# Mutating a nanobody against a DUF971 domain-containing protein

The target is a DUF971 domain-containing protein from Hyphomicrobiales.

Target sequence: MTPLQLTLKPERRTLAITWDGGDISLIPASVLRRRSRDAEVLRASLDGRDENFDNVQVADIEPIGSYGIRLVFSDGHDRGIYPWQYLREIADSLA

Starting nanobody, numbered sequentially along the chain: QVQLVESGGGLVQAGGSLRLSCTASGYKYPITIMAWYRQAPGKERELVAAISSGGTINYADSVKGRFTISRDNTKNTVSLQMDSLKPEDTAVYYCNAISIIRSINLRIHFWGQGTQVTVSS

The two are predicted to dock like this:
Amino acid sequence: MTPLQLTLKPERRTLAITWDGGDISLIPASVLRRRSRDAEVLRASLDGRDENFDNVQVADIEPIGSYGIRLVFSDGHDRGIYPWQYLREIADSLA
Amino acid sequence: QVQLVESGGGLVQAGGSLRLSCTASGYKYPITIMAWYRQAPGKERELVAAISSGGTINYADSVKGRFTISRDNTKNTVSLQMDSLKPEDTAVYYCNAISIIRSINLRIHFWGQGTQVTVSS
């Protein structure tokens, strides 16, 4: 399952994904930020730190090869990589 | 941070003119298409005009001959010259920037906040 379209509205608080099957996923930026697979995010989780990302925005989207994207967030976090399957898992967890 | 900054909207009498401008900045992947859409209250958002980096232009039938789109690829600025304005052109006009990754048939859309155009009779 691969996306055909990614959309960022001006508020930059939601990533909209149109999948090749025709369905649309809407993922809040806060959810994407919290679930980033970066080493510092993992370390914060292991240390028991519960950070508030309610005001974070998706600042940019960078395609990575044919299999995913890197997201740039308004708080300066830019190390998160999101394969298409992982984006689908995140979207499904919100349903 | 990708930003689309729109300007040039306002209130104008029927038969008048306005020039909209939108500049895209902060993008990391090249912008392939820049476009103007509009949305009137209670209606769906519709394409007004689009222009590719290669200069290919598309207009909605309702604006052909009255509106002119142009683009400065160096600044990633798109402009819409709107002449012979009619009350039915009243809408919020949105700038749209699109990156196309052809190898995987993927389009990435960035939207501006919109600028109000009001045409009084």
């Amino acid at each position: 399952m691969t996306p055909l379209q990614l959309t960022l509205k001006p508020e930059r608080r939601t990533l909209a994904i149109t999948w090749d099957g025709g369905d649309i996923s809407l993922i809040p930026a806060s959810v994407l930020r919290r679930r980033s697979r970066d080493a510092e995010v993992l370390r914060a989780s292991l240390d028991g730190r519960d950070e508030n990302f309610d005001n974070v925005q998706v600042a940019d989207i960078e395609p990575i090869g044919s299999y995913g994207i890197r997201l740039v967030f308004s708080d300066g976090h830019d190390r998160g990589i999101y394969p298409w399957q992982y984006l689908r898992e995140i979207a499904d967890s919100l349903a | 941070q990708v930003q689309l900054v729109e300007s040039g909207g306002g209130l104008v009498q029927a038969g008048g003119s306005l020039r909209l401008s939108c500049t895209a900045s902060g993008y990391k992947y090249p912008i392939t298409i820049m476009a103007w859409y509009r949305q009137a209250p209670g209606k769906e958002r519709e394409l007004v005009a689009a222009i590719s980096s290669g200069g290919t232009i598309n207009y909605a039938d309702s604006v052909k001959g009255r509106f002119t789109i142009s683009r400065d690829n160096t600044k990633n600025t798109v402009s819409l010259q709107m002449d012979s304005l009619k009350p039915e052109d009243t809408a919020v006009y949105y700038c749209n920037a699109i990156s196309i990754i052809r190898s995987i048939n993927l389009r990435i859309h960035f939207w501006g906040q919109g600028t109000q155009v009001t045409v009084s009779s």

All structures and binding outcomes here are computed predictions, not laboratory measurements.

## The CDR3 loop and neighboring CDR1

Ser103, in the binder's CDR3, has no steady contact with the target. What does S103R do to the starting design?

Result: Predicted binding is essentially unchanged. Arg103 finds no lasting partner either, which probably explains why the added length and charge count for little. The starting design remains the running best.

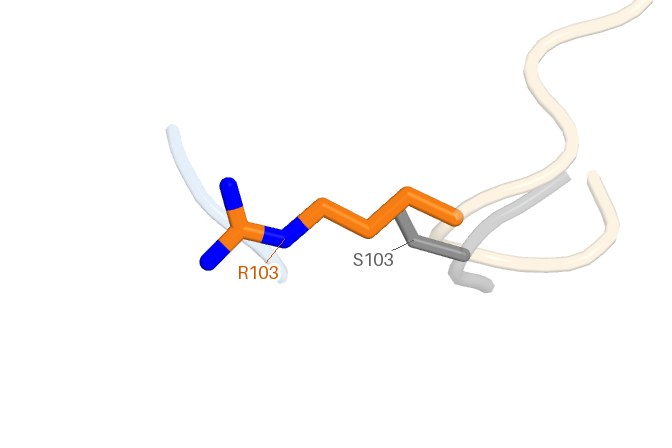
S103R, with no target residue near enough to draw; in the close-ups, the old side chain is gray, the new one orange and target residues blue. Here and below, any dashes link polar atoms that lie close in one sampled model; the description keeps to bonds found in a majority of the models.

The binder's Tyr29, in CDR1, rests on target Pro63, while its Leu106, in CDR3, nestles among target Pro3, Leu4, Gln5, Leu6 and Trp84. How does Y29W/L106F, which enlarges both, fare?

Result: A large loss of binding is predicted, and the mutant is dropped. It has no reliable modelled position on the target. Either larger ring might crowd its site, but the two effects cannot be separated.

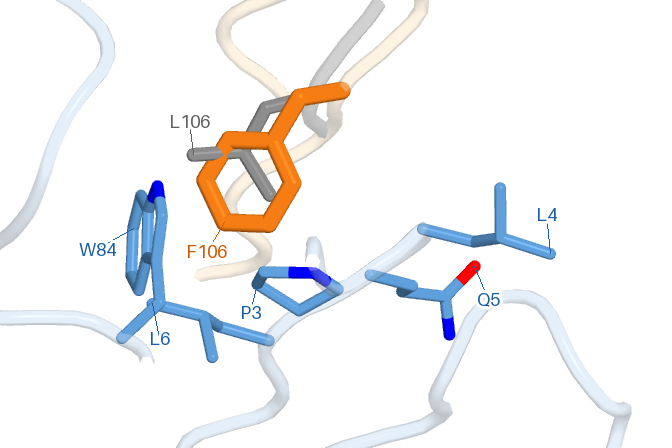
L106F with target Pro3, Leu4, Gln5, Leu6 and Trp84.

What if L106A alone trims the leucine in that same patch, between target residues 3 to 6 and Trp84, to a methyl group?

Result: This is predicted to weaken binding greatly, so leucine stays. The complex again has no dependable arrangement. Alanine is nonpolar but short, which suggests that the site needs enough hydrocarbon to fill it.

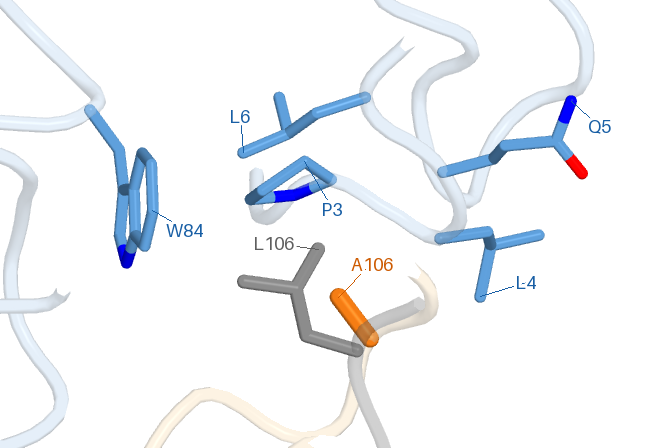
L106A with target Pro3, Leu4, Gln5, Leu6 and Trp84.

Binder Ile108, in CDR3, lies against target Leu6, Ile61 and Pro63, sharing that proline with binder Tyr29. What follows from Y29F/I108F?

Result: The pair is predicted to diminish binding and is not kept. Its placement is too uncertain to assign contacts. A rigid ring may fit poorly where Ile108 sits, or the hydroxyl of Tyr29 may be missed; neither mutation is tested alone.

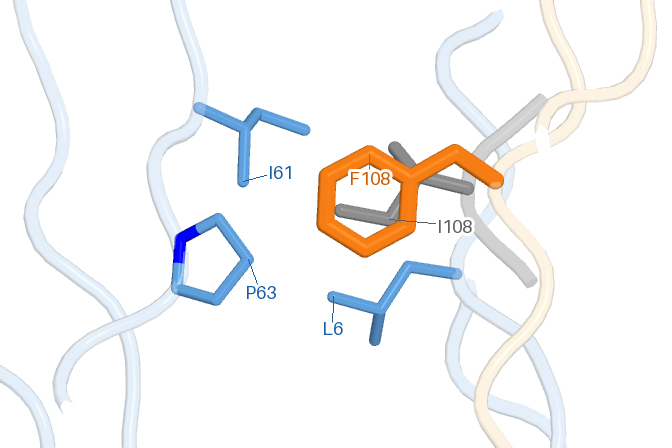
I108F with target Leu6, Ile61 and Pro63.

## CDR3 along the target's N-terminal strand

The backbone of binder His109 hydrogen-bonds to the backbone of target Leu6 and Leu8, as in a β-sheet. The residue also touches target Gln5 and Thr7 and forms a hydrogen bond with Gln5. What does H109L do?

Result: H109L is predicted to strengthen binding and becomes the running best. Leu109 keeps the backbone pairing and still lies against Gln5 and Thr7. The hydrogen bond to Gln5 goes, as does the contact between binder Ile108 and target Leu6. Leucine may cover the carbon-rich parts of Gln5 and Thr7 well enough to outweigh these losses, since an exposed hydrogen bond competes with water and is often worth little.

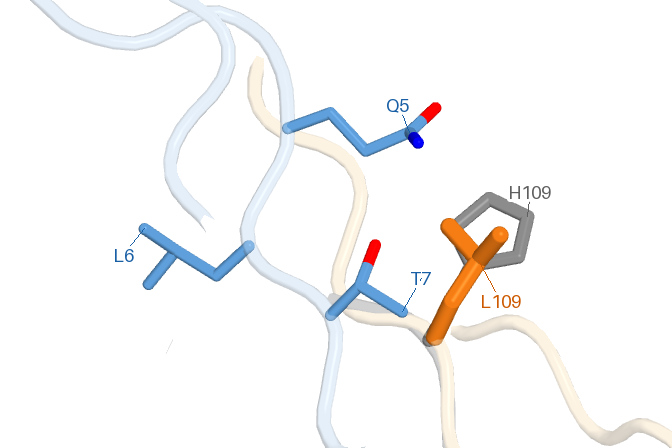
H109L with target Gln5, Leu6 and Thr7.

In this new running best, CDR3 residue Ile104 touches target Ser66, and binder Leu106 covers target Pro3, Leu4, Gln5 and Leu6. How does the doubly polar I104S/L106N compare?

Result: The predicted loss is large, and both mutations are discarded. No trustworthy binding arrangement emerges. Asparagine is close to leucine in size, but its amide may be costly to bury in a mostly nonpolar patch. I104S could also contribute.

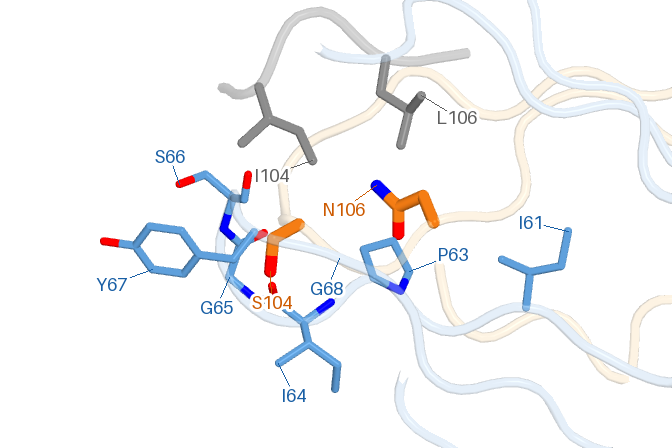
I104S/L106N laid onto the earlier design's pose, with target Ile61, Pro63, Ile64, Gly65, Ser66, Tyr67 and Gly68.

What happens when L106D replaces the binder leucine lying on target residues 3 to 6 with a negatively charged side chain?

Result: Binding is predicted to weaken sharply, leaving the running best as it was. The mutant cannot be placed with confidence. A carboxylate would have to shed water here, and the patch that leucine occupies offers no positive side chain in return.

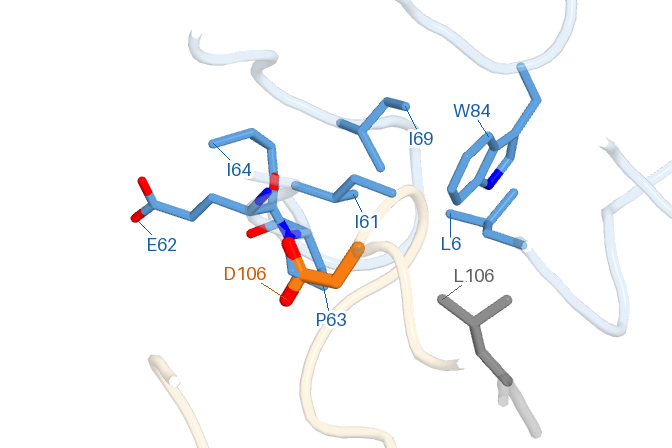
L106D laid onto the earlier design's pose, with target Leu6, Ile61, Glu62, Pro63, Ile64, Ile69 and Trp84.

Serine is small, polar and uncharged. How does L106S behave on the same stretch, from target Pro3 to Leu6?

Result: This too gives a large predicted loss and is set aside. Ser106 touches only target Leu4. Elsewhere, binder Ile104 picks up target Pro63 and Trp84, and binder Tyr29 hydrogen-bonds to the backbone of target Ile61. These additions apparently cannot replace the packing that leucine supplies.

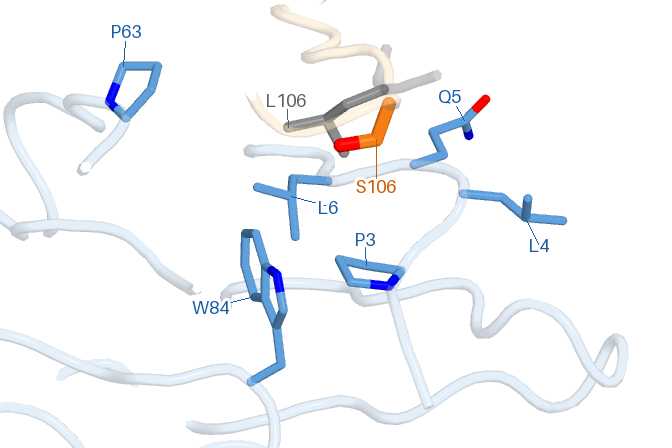
L106S with target Pro3, Leu4, Gln5, Leu6, Pro63 and Trp84.

Next along CDR3, Arg107 pairs its backbone with target Leu4 and Leu6 and leans on target Gln5. What is the effect of R107I?

Result: The mutation is predicted to diminish binding, so arginine is retained. Ile107 makes the same backbone bonds and still touches Gln5, so the contacts do not explain the difference.

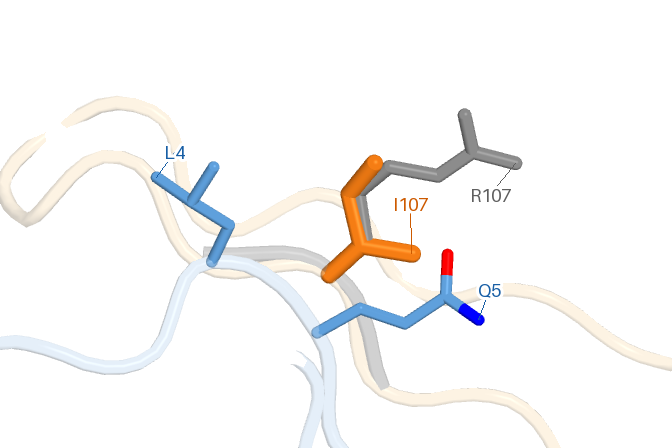
R107I with target Leu4 and Gln5.

## Around the target's 60s segment

Neither Thr32, in the binder's CDR1, nor Ser103, in its CDR3, is in steady contact with the target. What does T32N/S103R do to the running best, which carries H109L?

Result: The pair is predicted to boost binding, and both mutations join the running best. Arg103 now hydrogen-bonds to the backbone of target Gly65, while Asn32 has no regular partner on the target. Binder Tyr29 gains a hydrogen bond to the backbone of target Ile61, and binder Arg107 gains one to target Gln5.

The bond to Gly65 is a plausible contributor. However, S103R alone made no clear difference in the starting design, so the gain could depend on Asn32, on the Leu109 background or on the combination.

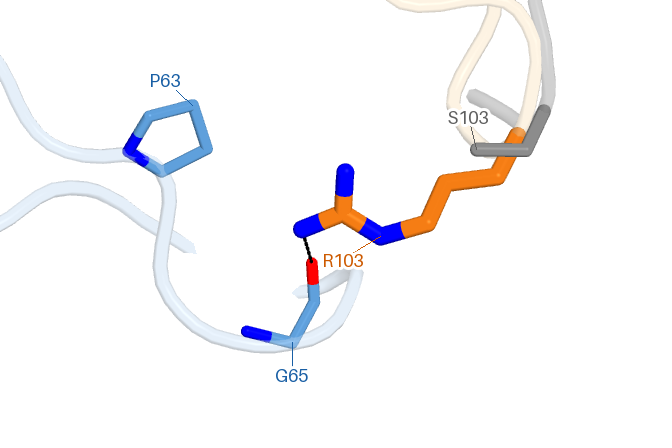
S103R with target Pro63 and Gly65.

Binder Tyr29 now hydrogen-bonds to the backbone of target Ile61, between the acidic Asp60 and Glu62. How does Y29R fare?

Result: A predicted gain makes this mutant the running best. Arg29 lies against target Pro63 and gives up the bond to Ile61. Binder Val2 regains a backbone hydrogen bond with target Ala59, while binder Lys28 loses its salt bridges to Asp60 and Glu62.

Arginine's long chain may cover the proline while its charge suits the acidic surroundings. It forms no salt bridge in the model, though, and this mix of gained and lost contacts leaves the cause uncertain.

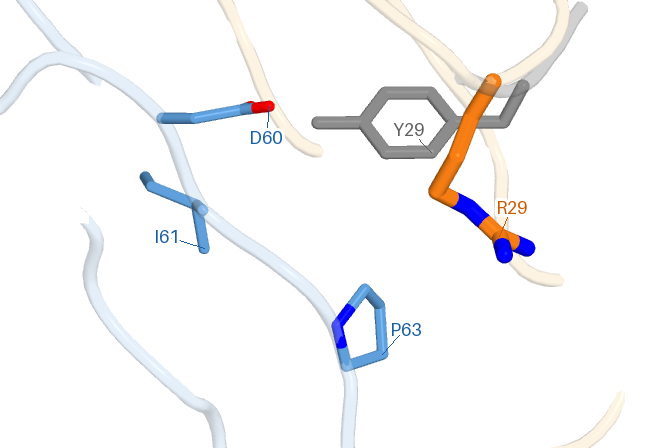
Y29R with target Asp60, Ile61 and Pro63.

## Side chains on the paired strand

Binder Leu106 covers target residues 3 to 6, and binder Leu109 lies over target Gln5 and Thr7. What comes of replacing both in L106T/L109R?

Result: The mutant is predicted to weaken binding and is not carried forward. Thr106 hydrogen-bonds to the backbone of Pro3 and touches Pro3 and Leu4, but not Gln5 or Leu6. Arg109 keeps the contacts and backbone pairing of leucine and adds a hydrogen bond to Gln5. Binder Ile104 reaches target Trp84, while binder Ile108 loses its contact with target Leu6, present in the running best.

The new hydrogen bonds seem not to repay the reduced nonpolar packing around Leu6, although the loss cannot be pinned on either mutation.

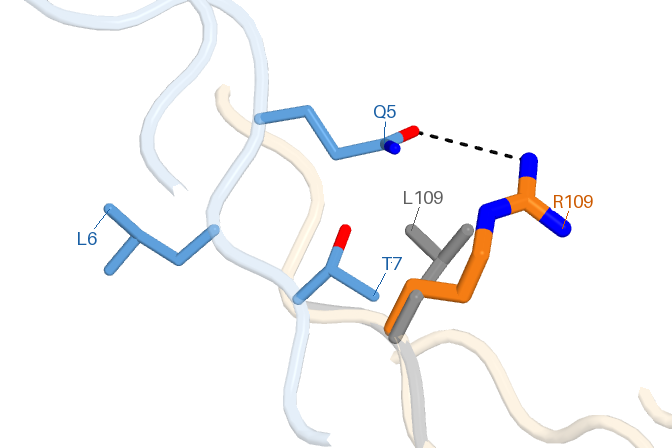
L109R with target Gln5, Leu6 and Thr7.

What if L109F puts an aromatic ring where the binder's leucine meets target Gln5 and Thr7?

Result: A loss is predicted, and Leu109 stays. Phe109 touches the same residues and preserves the backbone pairing with target Leu6 and Leu8. The contacts give no explanation, though a flat ring may fit this surface less well than leucine's flexible, branched chain.

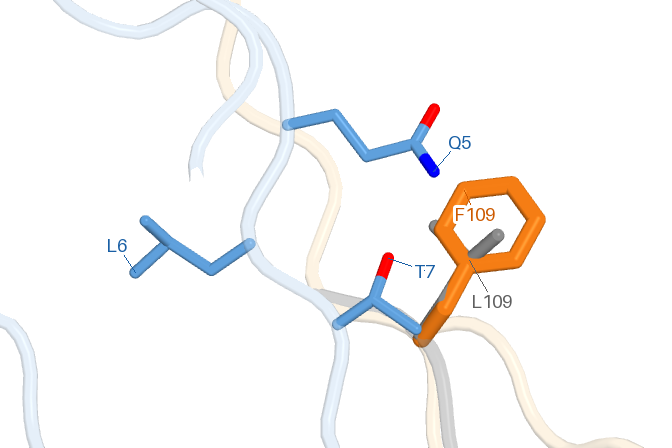
L109F with target Gln5, Leu6 and Thr7.

Binder Ile104 touches target Ser66, and the backbone of binder Arg107 pairs with target Leu4 and Leu6. How does I104H/R107I compare with the running best?

Result: It is predicted to diminish binding and is dropped. The nanobody sits differently on the target. The backbone of His104 hydrogen-bonds to target Thr7, while Ile107 keeps its backbone pairing only with Leu6 and lies against target Leu6, Ile61, Glu62 and Pro63. The shifted CDR3 presumably fits less well. R107I was already unfavorable alone, but the share due to I104H is unknown.

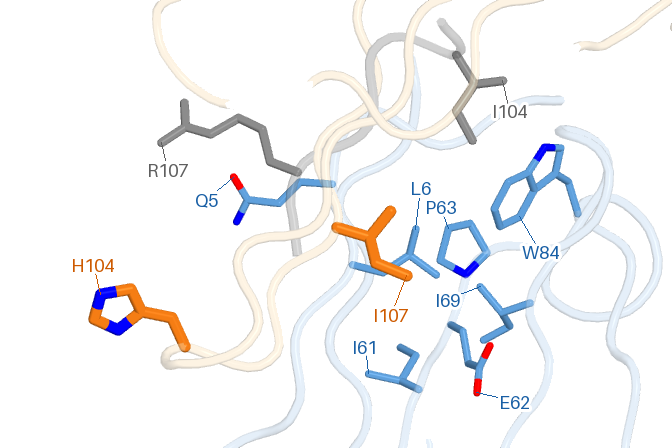
I104H/R107I with target Gln5, Leu6, Ile61, Glu62, Pro63, Ile69 and Trp84.

Tyr27, in the binder's CDR1, only grazes target Asp60 and Ile61, whereas binder Leu106 lies on target residues 3 to 6. What does Y27G/L106P do?

Result: A large predicted loss rules this pair out, and its position on the target is unresolved. Proline may both underfill the leucine site and distort the backbone just before it pairs with the target strand. Glycine could also loosen CDR1, so the causes remain entangled.

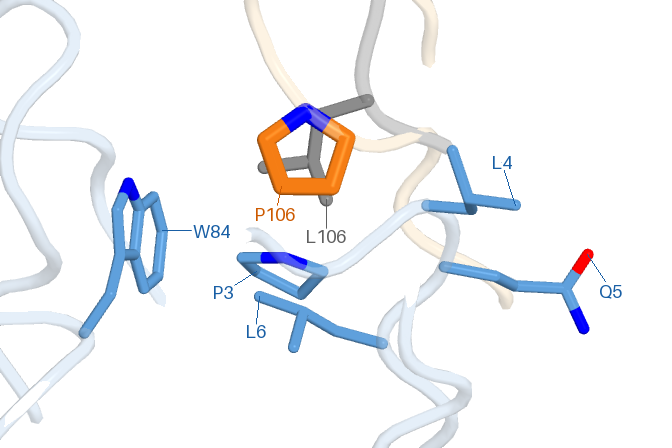
L106P with target Pro3, Leu4, Gln5, Leu6 and Trp84.

L106I keeps the size and nonpolar character of the binder residue covering target Pro3, Leu4, Gln5 and Leu6, but moves its branch point. What is the outcome?

Result: Binding is predicted to weaken, though less drastically than with alanine, serine or aspartate, and leucine is kept. Ile106 touches target Pro3, Leu6 and Trp84 but loses Leu4 and Gln5. Shape therefore seems to matter as well as hydrophobicity: branching next to the backbone may keep isoleucine from lying along the strand.

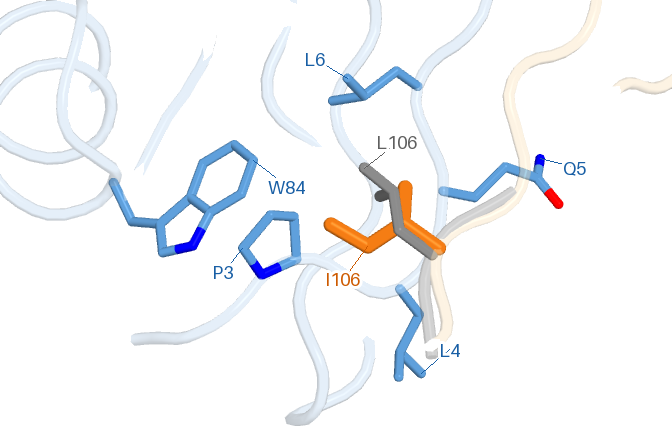
L106I with target Pro3, Leu4, Gln5, Leu6 and Trp84.

Tyrosine offers a ring together with a hydroxyl group. How does L109Y fare where binder Leu109 rests on the polar target residues Gln5 and Thr7?

Result: The mutation brings a predicted loss and is not adopted. Tyr109 keeps the same packing partners and backbone bonds, and its hydroxyl adds no bond to the target. The contacts again leave the result unexplained, but histidine, phenylalanine and tyrosine all trail leucine here, which suggests that rings suit this spot less well.

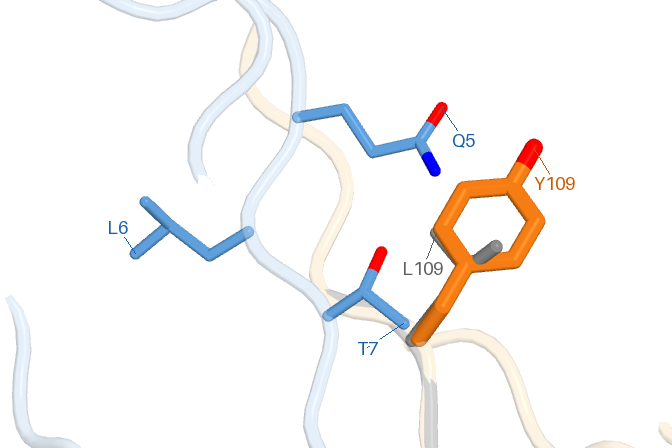
L109Y with target Gln5, Leu6 and Thr7.

## The rim of the interface

Binder Tyr27 makes only glancing contact with target Asp60 and Ile61. What happens when Y27F removes its hydroxyl?

Result: Predicted binding stays about level, and the running best keeps tyrosine. Phe27 has no steady contact with the target, so the hydroxyl and its marginal contacts appear to contribute little.

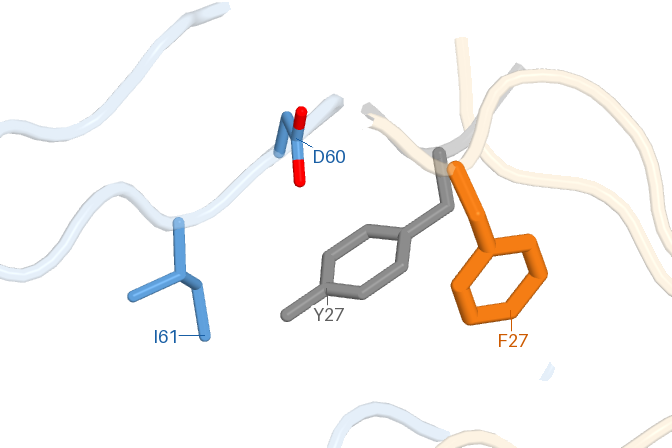
Y27F with target Asp60 and Ile61.

Binder Arg103 hydrogen-bonds to the backbone of target Gly65. What does R103H do with a shorter, mostly uncharged side chain?

Result: There is no appreciable change in predicted binding, and Arg103 stays. His103 also hydrogen-bonds to the backbone of Gly65, suggesting that arginine's full length and charge are not required here.

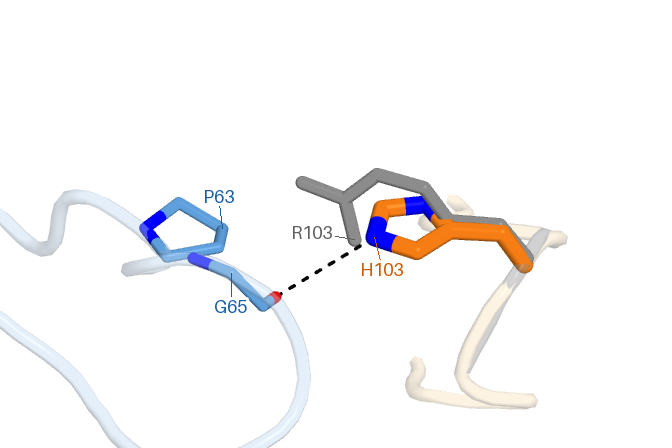
R103H with target Pro63 and Gly65.

## What this target wants from a binder

The best design overall carries Y29R/T32N/S103R/H109L. It is predicted to bind far more strongly than the starting nanobody, and its interface is modelled with confidence.

Final sequence: QVQLVESGGGLVQAGGSLRLSCTASGYKRPINIMAWYRQAPGKERELVAAISSGGTINYADSVKGRFTISRDNTKNTVSLQMDSLKPEDTAVYYCNAISIIRRINLRILFWGQGTQVTVSS

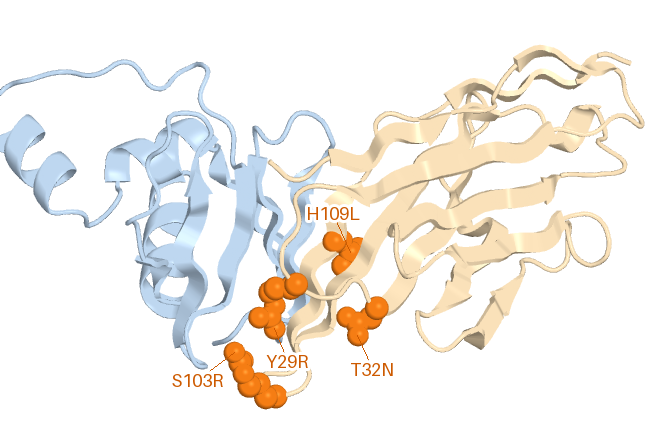
The whole final complex, with the target pale blue, the binder pale orange and the side chains that differ from the start as orange spheres.

The predictions favor a binder that pairs edge to edge with the target's N-terminal strand. The backbones of binder Arg107, Leu109 and Trp111 hydrogen-bond along target Leu4, Leu6 and Leu8, and binder Phe110 rests on Leu8. Framework residues extend the interface, with binder Gln1 and Val2 at target Ala59, Val2 and Trp111 at target Arg12, and Gln113 at target Pro10.

Among the side chains tested, binder position 106 is the most demanding. The predictions favor leucine there, against target residues 3 to 6, and disfavor small, polar or acidic replacements, and even isoleucine. At 109, over target Gln5 and Thr7, they favor leucine over the ring-bearing side chains tried. Arginine is preferred to isoleucine at 107. Ile108, against target Leu6, Ile61 and Pro63, and Ile104, at target Ser66, are reasonable to keep, although their replacements were tested only in pairs.

Around target Pro63 and Gly65, the predictions favor arginine at binder position 29 and accept arginine or histidine at 103, with Asn32 carried along but never tested alone. Position 27 tolerates tyrosine or phenylalanine. Above all, they argue against trading well-fitted nonpolar packing for extra hydrogen bonds, or assuming that a larger hydrophobic side chain will fit better.